Client: What surface of the target, the sulfurtransferase TusA from Burkholderiales, does this minibinder cover?

Target: MSASDATGGAGELPAHQHEVDATGLNCPLPILRAKKALAQMGSGDVLRVLTTDPNAVRDFQAFSRQTGNALLAQQSDDGRTAHFLRRR

Starting binder: RSKIEKLIEKLEKVKKKIEKGDPEAFKDLKKVVKEMADVIREVTPNEKYYNHVKEIEKELKDMDADEVPQDMVIDSLLDWAREVLKELEEENSQ

Consultant: It covers the target's N26, C27 and P28 loop, the helix running from L29 to K36, and a second helical stretch from N55 to Q66. The binder meets them with helices 3 and 4 and the connecting loop. All structures and binding effects here are model predictions, not experimental findings.

Client: Is the first candidate, with E55Q, E59K and P69N, a worse binder than the start?

Consultant: Yes, it is predicted to bind far worse. Originally, binder E55 and E59 form salt bridges with target R33, E59 also pairs with K36, and P69 rests on I31. The candidate has no reliable pose. Removing acids and adding a lysine beside basic residues plausibly explains that.

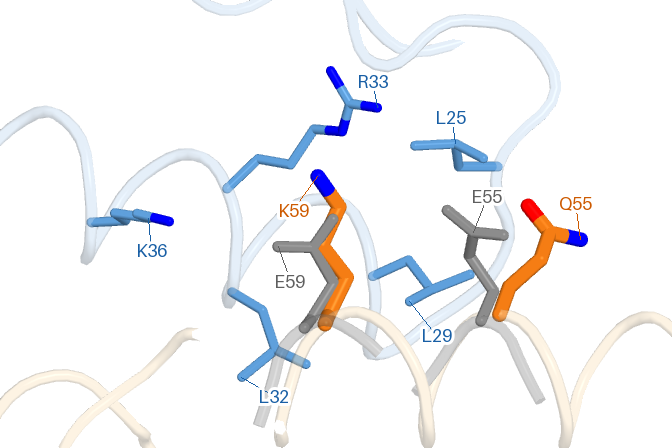
E59K and E55Q near target L29, L32, R33 and K36, with old side chains gray, new ones orange and target residues blue. Throughout, dashed lines are the polar contacts of just the one model drawn; the text goes by what most predictions agree on, which may be fewer bonds.

Client: Would S76N disrupt binding?

Consultant: Yes, predicted binding is weaker. Binder S76 nestles against target C27 and P28 and hydrogen-bonds to the C27 backbone. Asparagine keeps the bond but loses the C27 packing, perhaps because the larger amide fits poorly.

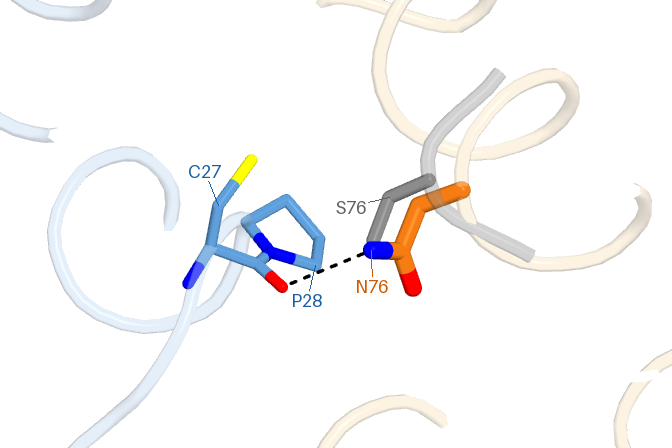
S76N beside target C27 and P28.

Client: Does L60E do anything to binding?

Consultant: Yes, it weakens it in the model. Binder L60 lies against target L32, whereas glutamate finds no lasting partner, and binder M72 also leaves target D59. A charge probably suits this greasy spot badly.

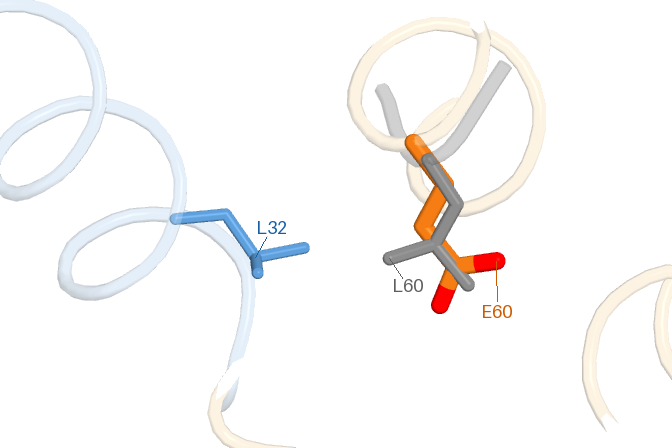
L60E beside target L32.

Client: Is the binder worse after E67W?

Consultant: Yes, it is expected to bind worse. Binder E67 only grazes target K35 and A39. Tryptophan packs on both and on R87, with a backbone hydrogen bond to K35. However, binder E59 loses its backbone bond to K36 and W80 leaves N26, so bulk at the rim may unseat the rest.

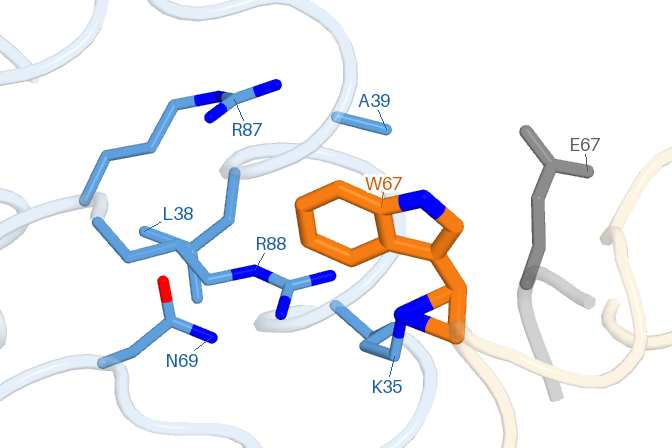
E67W near target K35, A39 and R87.

Client: Would H52K, D62S and S76V together disrupt binding?

Consultant: Yes, modelled binding suffers. Binder H52 packs on target N26 and L29 and bonds to the C27 backbone, while lysine holds none of them. S62 trades a salt bridge to K36 for a hydrogen bond, and V76 retains only P28. Any of these could contribute.

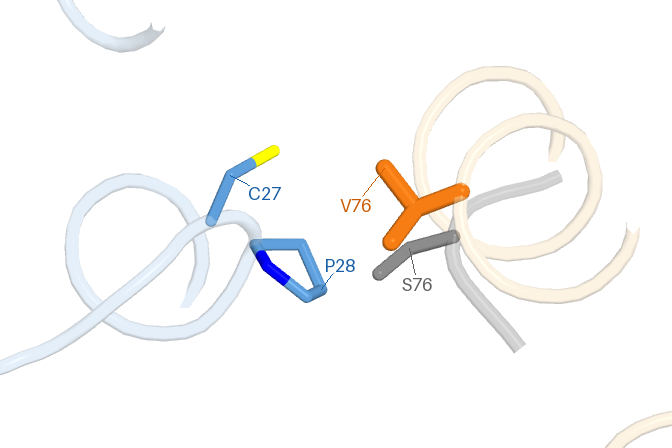
S76V beside target C27 and P28.

Client: Do E59R, L60I and D71Y change anything?

Consultant: Yes, predicted binding is much weaker, with no dependable pose. The original residues supply salt bridges to target R33 and K36, packing on L32 and a hydrogen bond to Q66, respectively. Repulsion from the new arginine is a likely factor, though it is not isolated.

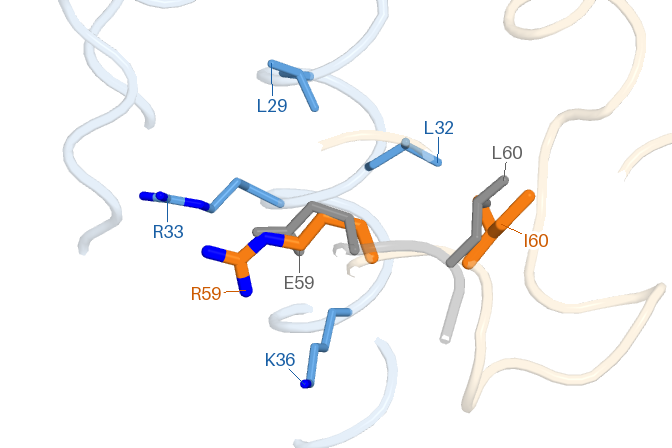
E59R and L60I near target L29, L32, R33 and K36.

Client: Is a candidate with E55Y, E59K and L60F worse than the start?

Consultant: Yes, far worse by prediction, and its placement is uncertain. Both acids facing target R33 are gone, and a bulky ring replaces the leucine against L32. Charge and crowding could each matter.

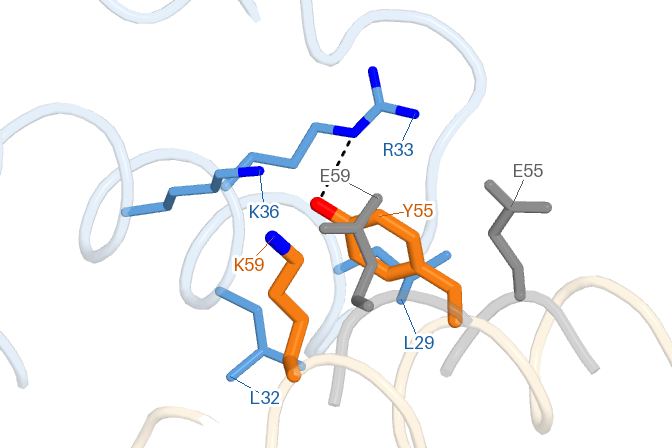
E59K and E55Y near target L29, L32, R33 and K36.

Client: Would P69A disrupt binding?

Consultant: Yes, computed binding drops. Binder P69 packs on target I31, but alanine merely brushes L32 and K35, and binder D71 loses its hydrogen bond to Q66. Proline's rigid ring may hold the loop in position.

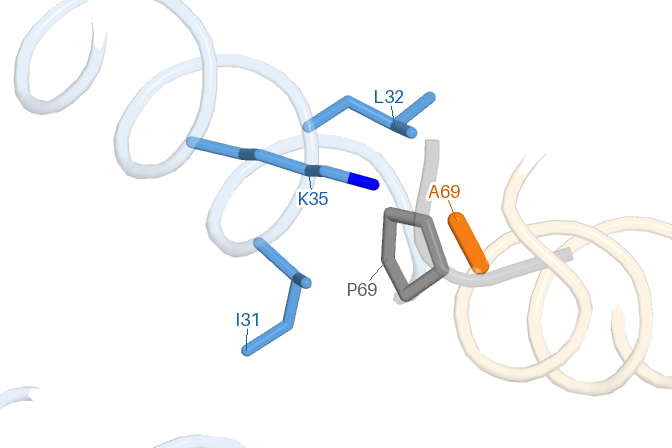
P69A near target I31, L32 and K35.

Client: Do D62Y, M63E and S76A affect binding?

Consultant: Yes, they are predicted to weaken it. Tyrosine gives up the salt bridge to target K36. Binder M63 spans target L32, K35 and K36, whereas glutamate hardly reaches K36, so an acid is not automatically useful here. A76 keeps the packing on C27 and P28 without the hydrogen bond. The blame cannot be divided.

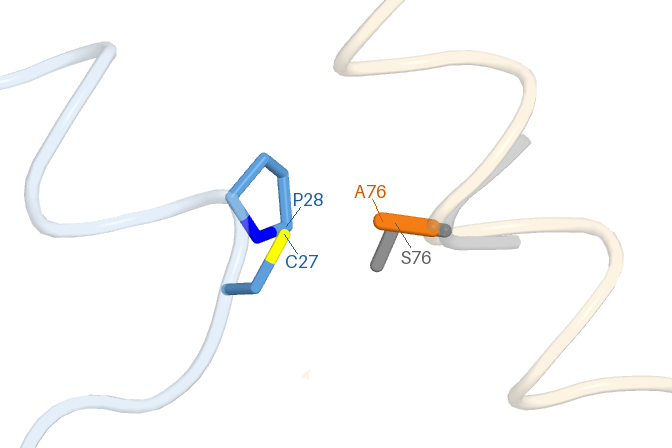
S76A beside target C27 and P28.

Client: Is the binder worse after R1S, I56T and D79R?

Consultant: No, it is predicted to bind better, and this becomes the current lead. Binder position 1 stays off the interface. T56 only skims target P28 and L29, where isoleucine packs, and S76 loses its hydrogen bond. R79 lightly touches target C27 and N55, which aspartate does not. These contacts hardly explain the gain, though replacing an acid near target D59 may help.

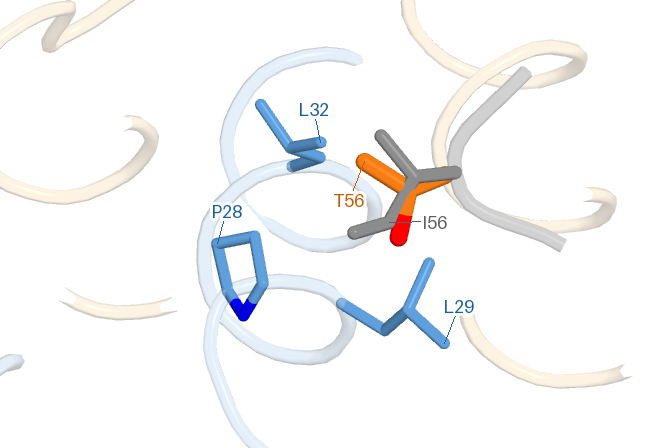
I56T near target P28, L29 and L32.

Client: Would H52Q, K58I and E59Q disrupt the current lead's binding?

Consultant: Yes, severely, according to the model. Binder Q52 keeps target L29 but loses N26 and C27. I58 gives up only a faint touch on K36. Q59 resembles glutamate in shape yet forms no salt bridges with R33 or K36, suggesting that the charge matters, though the substitutions act together.

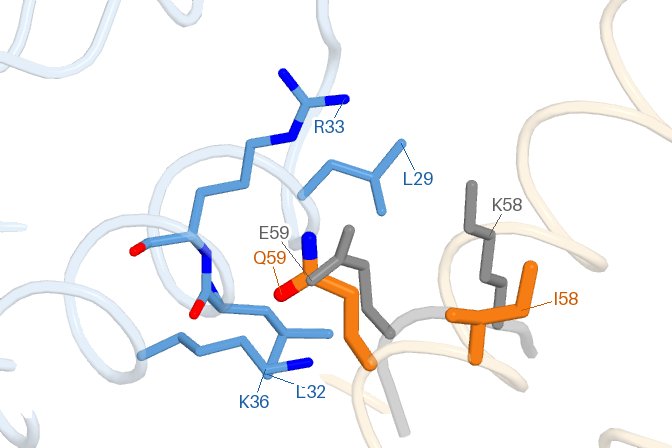
E59Q and K58I near target L29, L32, R33 and K36.

Client: Does M72I do anything at all?

Consultant: Yes, it greatly strengthens predicted binding and joins the current lead. In the binder it is made from, M72 packs on target I31, D59, A62 and F63, and isoleucine keeps those partners. Binder T56 now settles on P28, and P69 on F63. A stiffer, branched side chain may seat the binder better in this largely nonpolar patch.

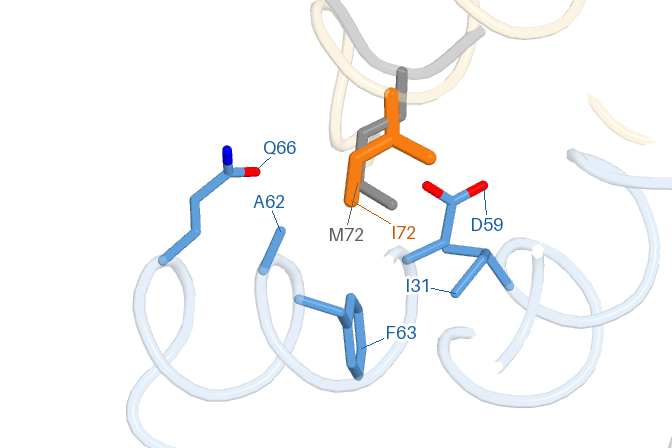
M72I among target I31, D59, A62 and F63.

Client: Is the binder worse after S76R?

Consultant: Yes, it is expected to bind far worse. Arginine keeps serine's packing on target C27 and P28, reaches N55 and forms a salt bridge with D59. But binder T56 leaves P28, E59 leaves L29, and R79 loses the packing on N55 it has in the current lead. The long side chain probably crowds its neighbors.

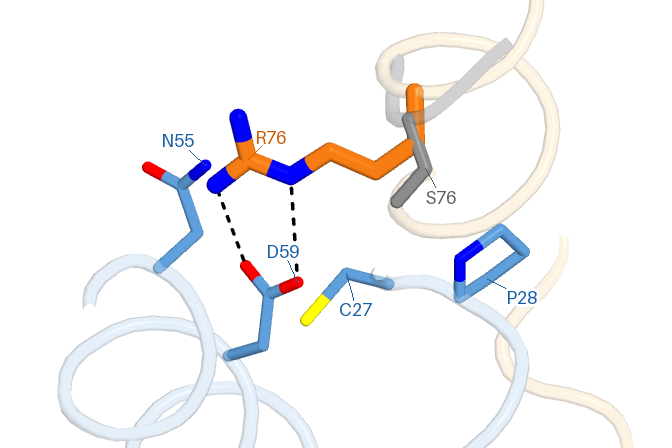
S76R near target C27, P28, N55 and D59.

Client: Would E55N, D71E and R79G disrupt binding?

Consultant: Yes, the predicted loss is large. In the current lead, binder R79 packs on target N55 and forms a salt bridge with D59, despite the like charge of target R58 nearby. Glycine offers neither contact. Asparagine at binder position 55 keeps L29 but loses the R33 salt bridge, and E71 no longer hydrogen-bonds to Q66. Each loss could count.

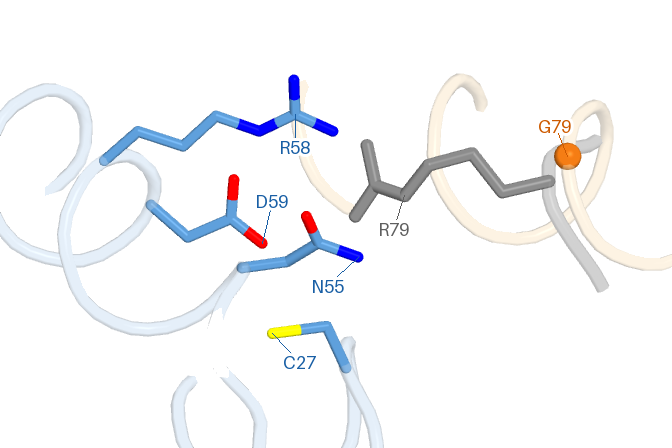
R79G near target N55, R58 and D59.

Client: Do E55Q, T56I and R79K make a difference?

Consultant: Yes, modelled binding is much weaker. Restoring binder I56 adds packing on target L29, but Q55 loses the R33 salt bridge. K79, though still positive, only grazes target N55 and misses D59. Arginine's reach may matter, but this combination cannot establish that.

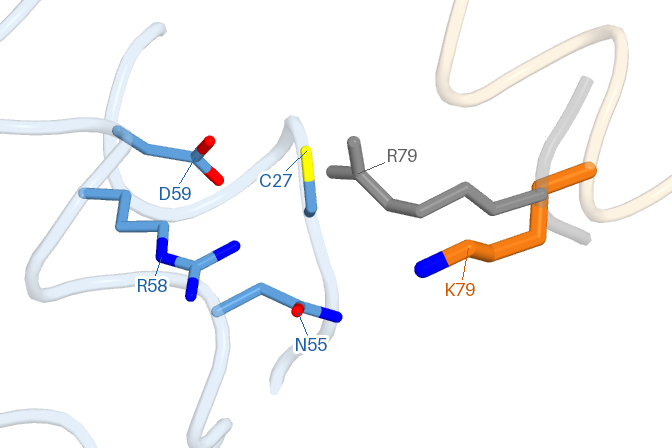
R79K near target N55, R58 and D59.

Client: Is the binder worse after D28A?

Consultant: No, it is predicted to bind about the same. This position is in binder helix 2, and neither side chain makes steady contact with the target. The current lead keeps D28.

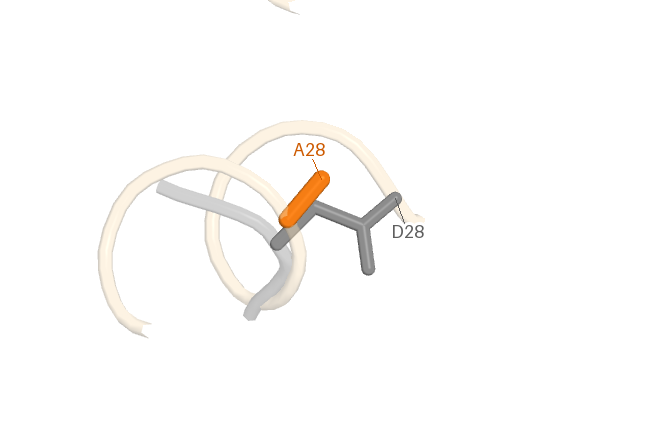
D28A, with no target residue close enough to be drawn.

Client: Would E55I disrupt binding?

Consultant: Yes, computed binding falls. Isoleucine packs on target L29 as glutamate does, but cannot pair with R33. As a lone substitution, it is the clearest sign that this salt bridge contributes.

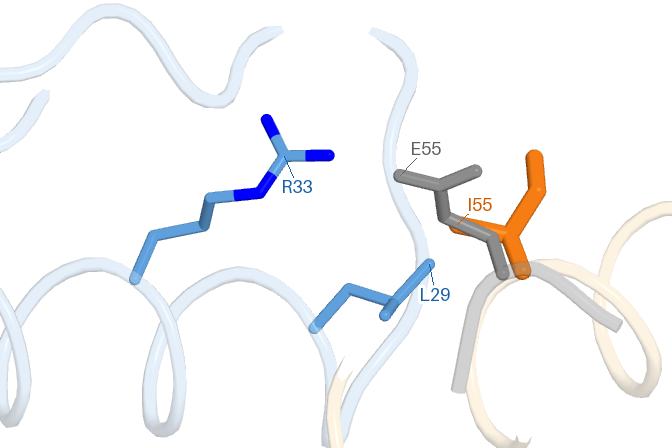
E55I beside target L29 and R33.

Client: Do K58Q, L60V and R79M affect binding?

Consultant: Yes, they sharply weaken it in the prediction. Binder position 58 has no steady contact before or after, and V60 still meets target L32. Uncharged M79 loses the salt bridge to target D59 and scarcely touches N55, making it the likeliest cause, although the smaller valine could contribute.

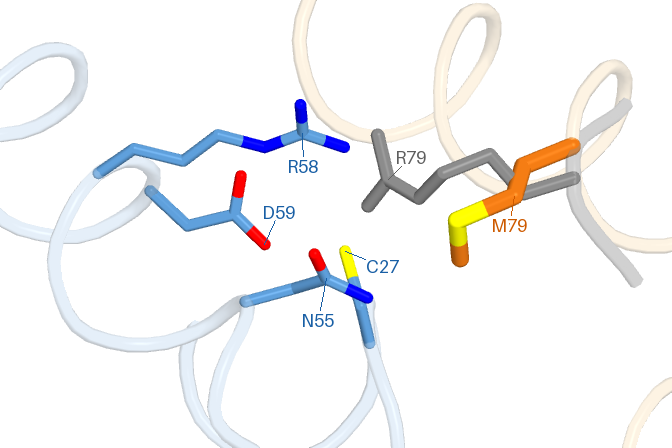
R79M near target N55, R58 and D59.

Client: Is the binder worse after H52Y, I72V and R79H?

Consultant: Yes, it is predicted to bind far worse. Binder Y52 keeps target N26 and L29 but loses the C27 hydrogen bond. V72 retains target D59 while losing I31, A62 and F63, suggesting valine is too small, and H79 has no lasting contact. No one substitution can be singled out.

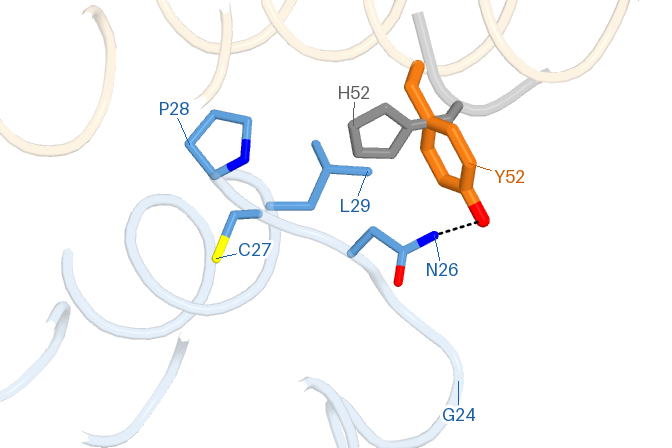
H52Y near target N26, C27, P28 and L29.

Client: Which design comes out best overall?

Consultant: The one carrying R1S, I56T, D79R and M72I. It is predicted to bind far better than the start, with a confidently modelled interface.

Final binder: SSKIEKLIEKLEKVKKKIEKGDPEAFKDLKKVVKEMADVIREVTPNEKYYNHVKETEKELKDMDADEVPQDIVIDSLLRWAREVLKELEEENSQ

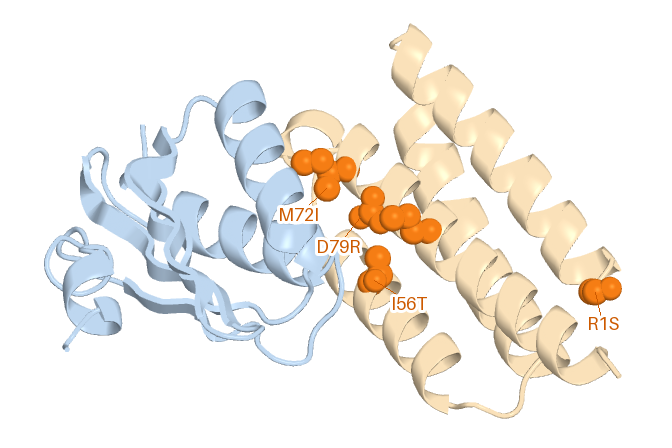
The final complex, with the target pale blue, the binder pale orange and side chains that differ from the start as orange spheres.

Client: So what does this target want from a binder?

Consultant: The predictions favor acids at binder positions 55 and 59, facing target R33 and K36, and arginine at 79, facing target N55 and D59. Support is most direct at 55, since the others change only in combinations.

Between those charges, they favor nonpolar packing: isoleucine at binder 72 against target I31, A62 and F63, leucine at 60 against L32, and proline at 69. Binder M63 and V73 add packing on L32, and D71 hydrogen-bonds to Q66. Around the target's N26 to P28 loop, the best design uses H52, a small serine at 76, T56 and W80.

The predictions argue against positive charge at binder 59, an acid at 60, larger side chains at 76 and tryptophan at 67. Extra contacts can still accompany weaker predicted binding when established ones are lost.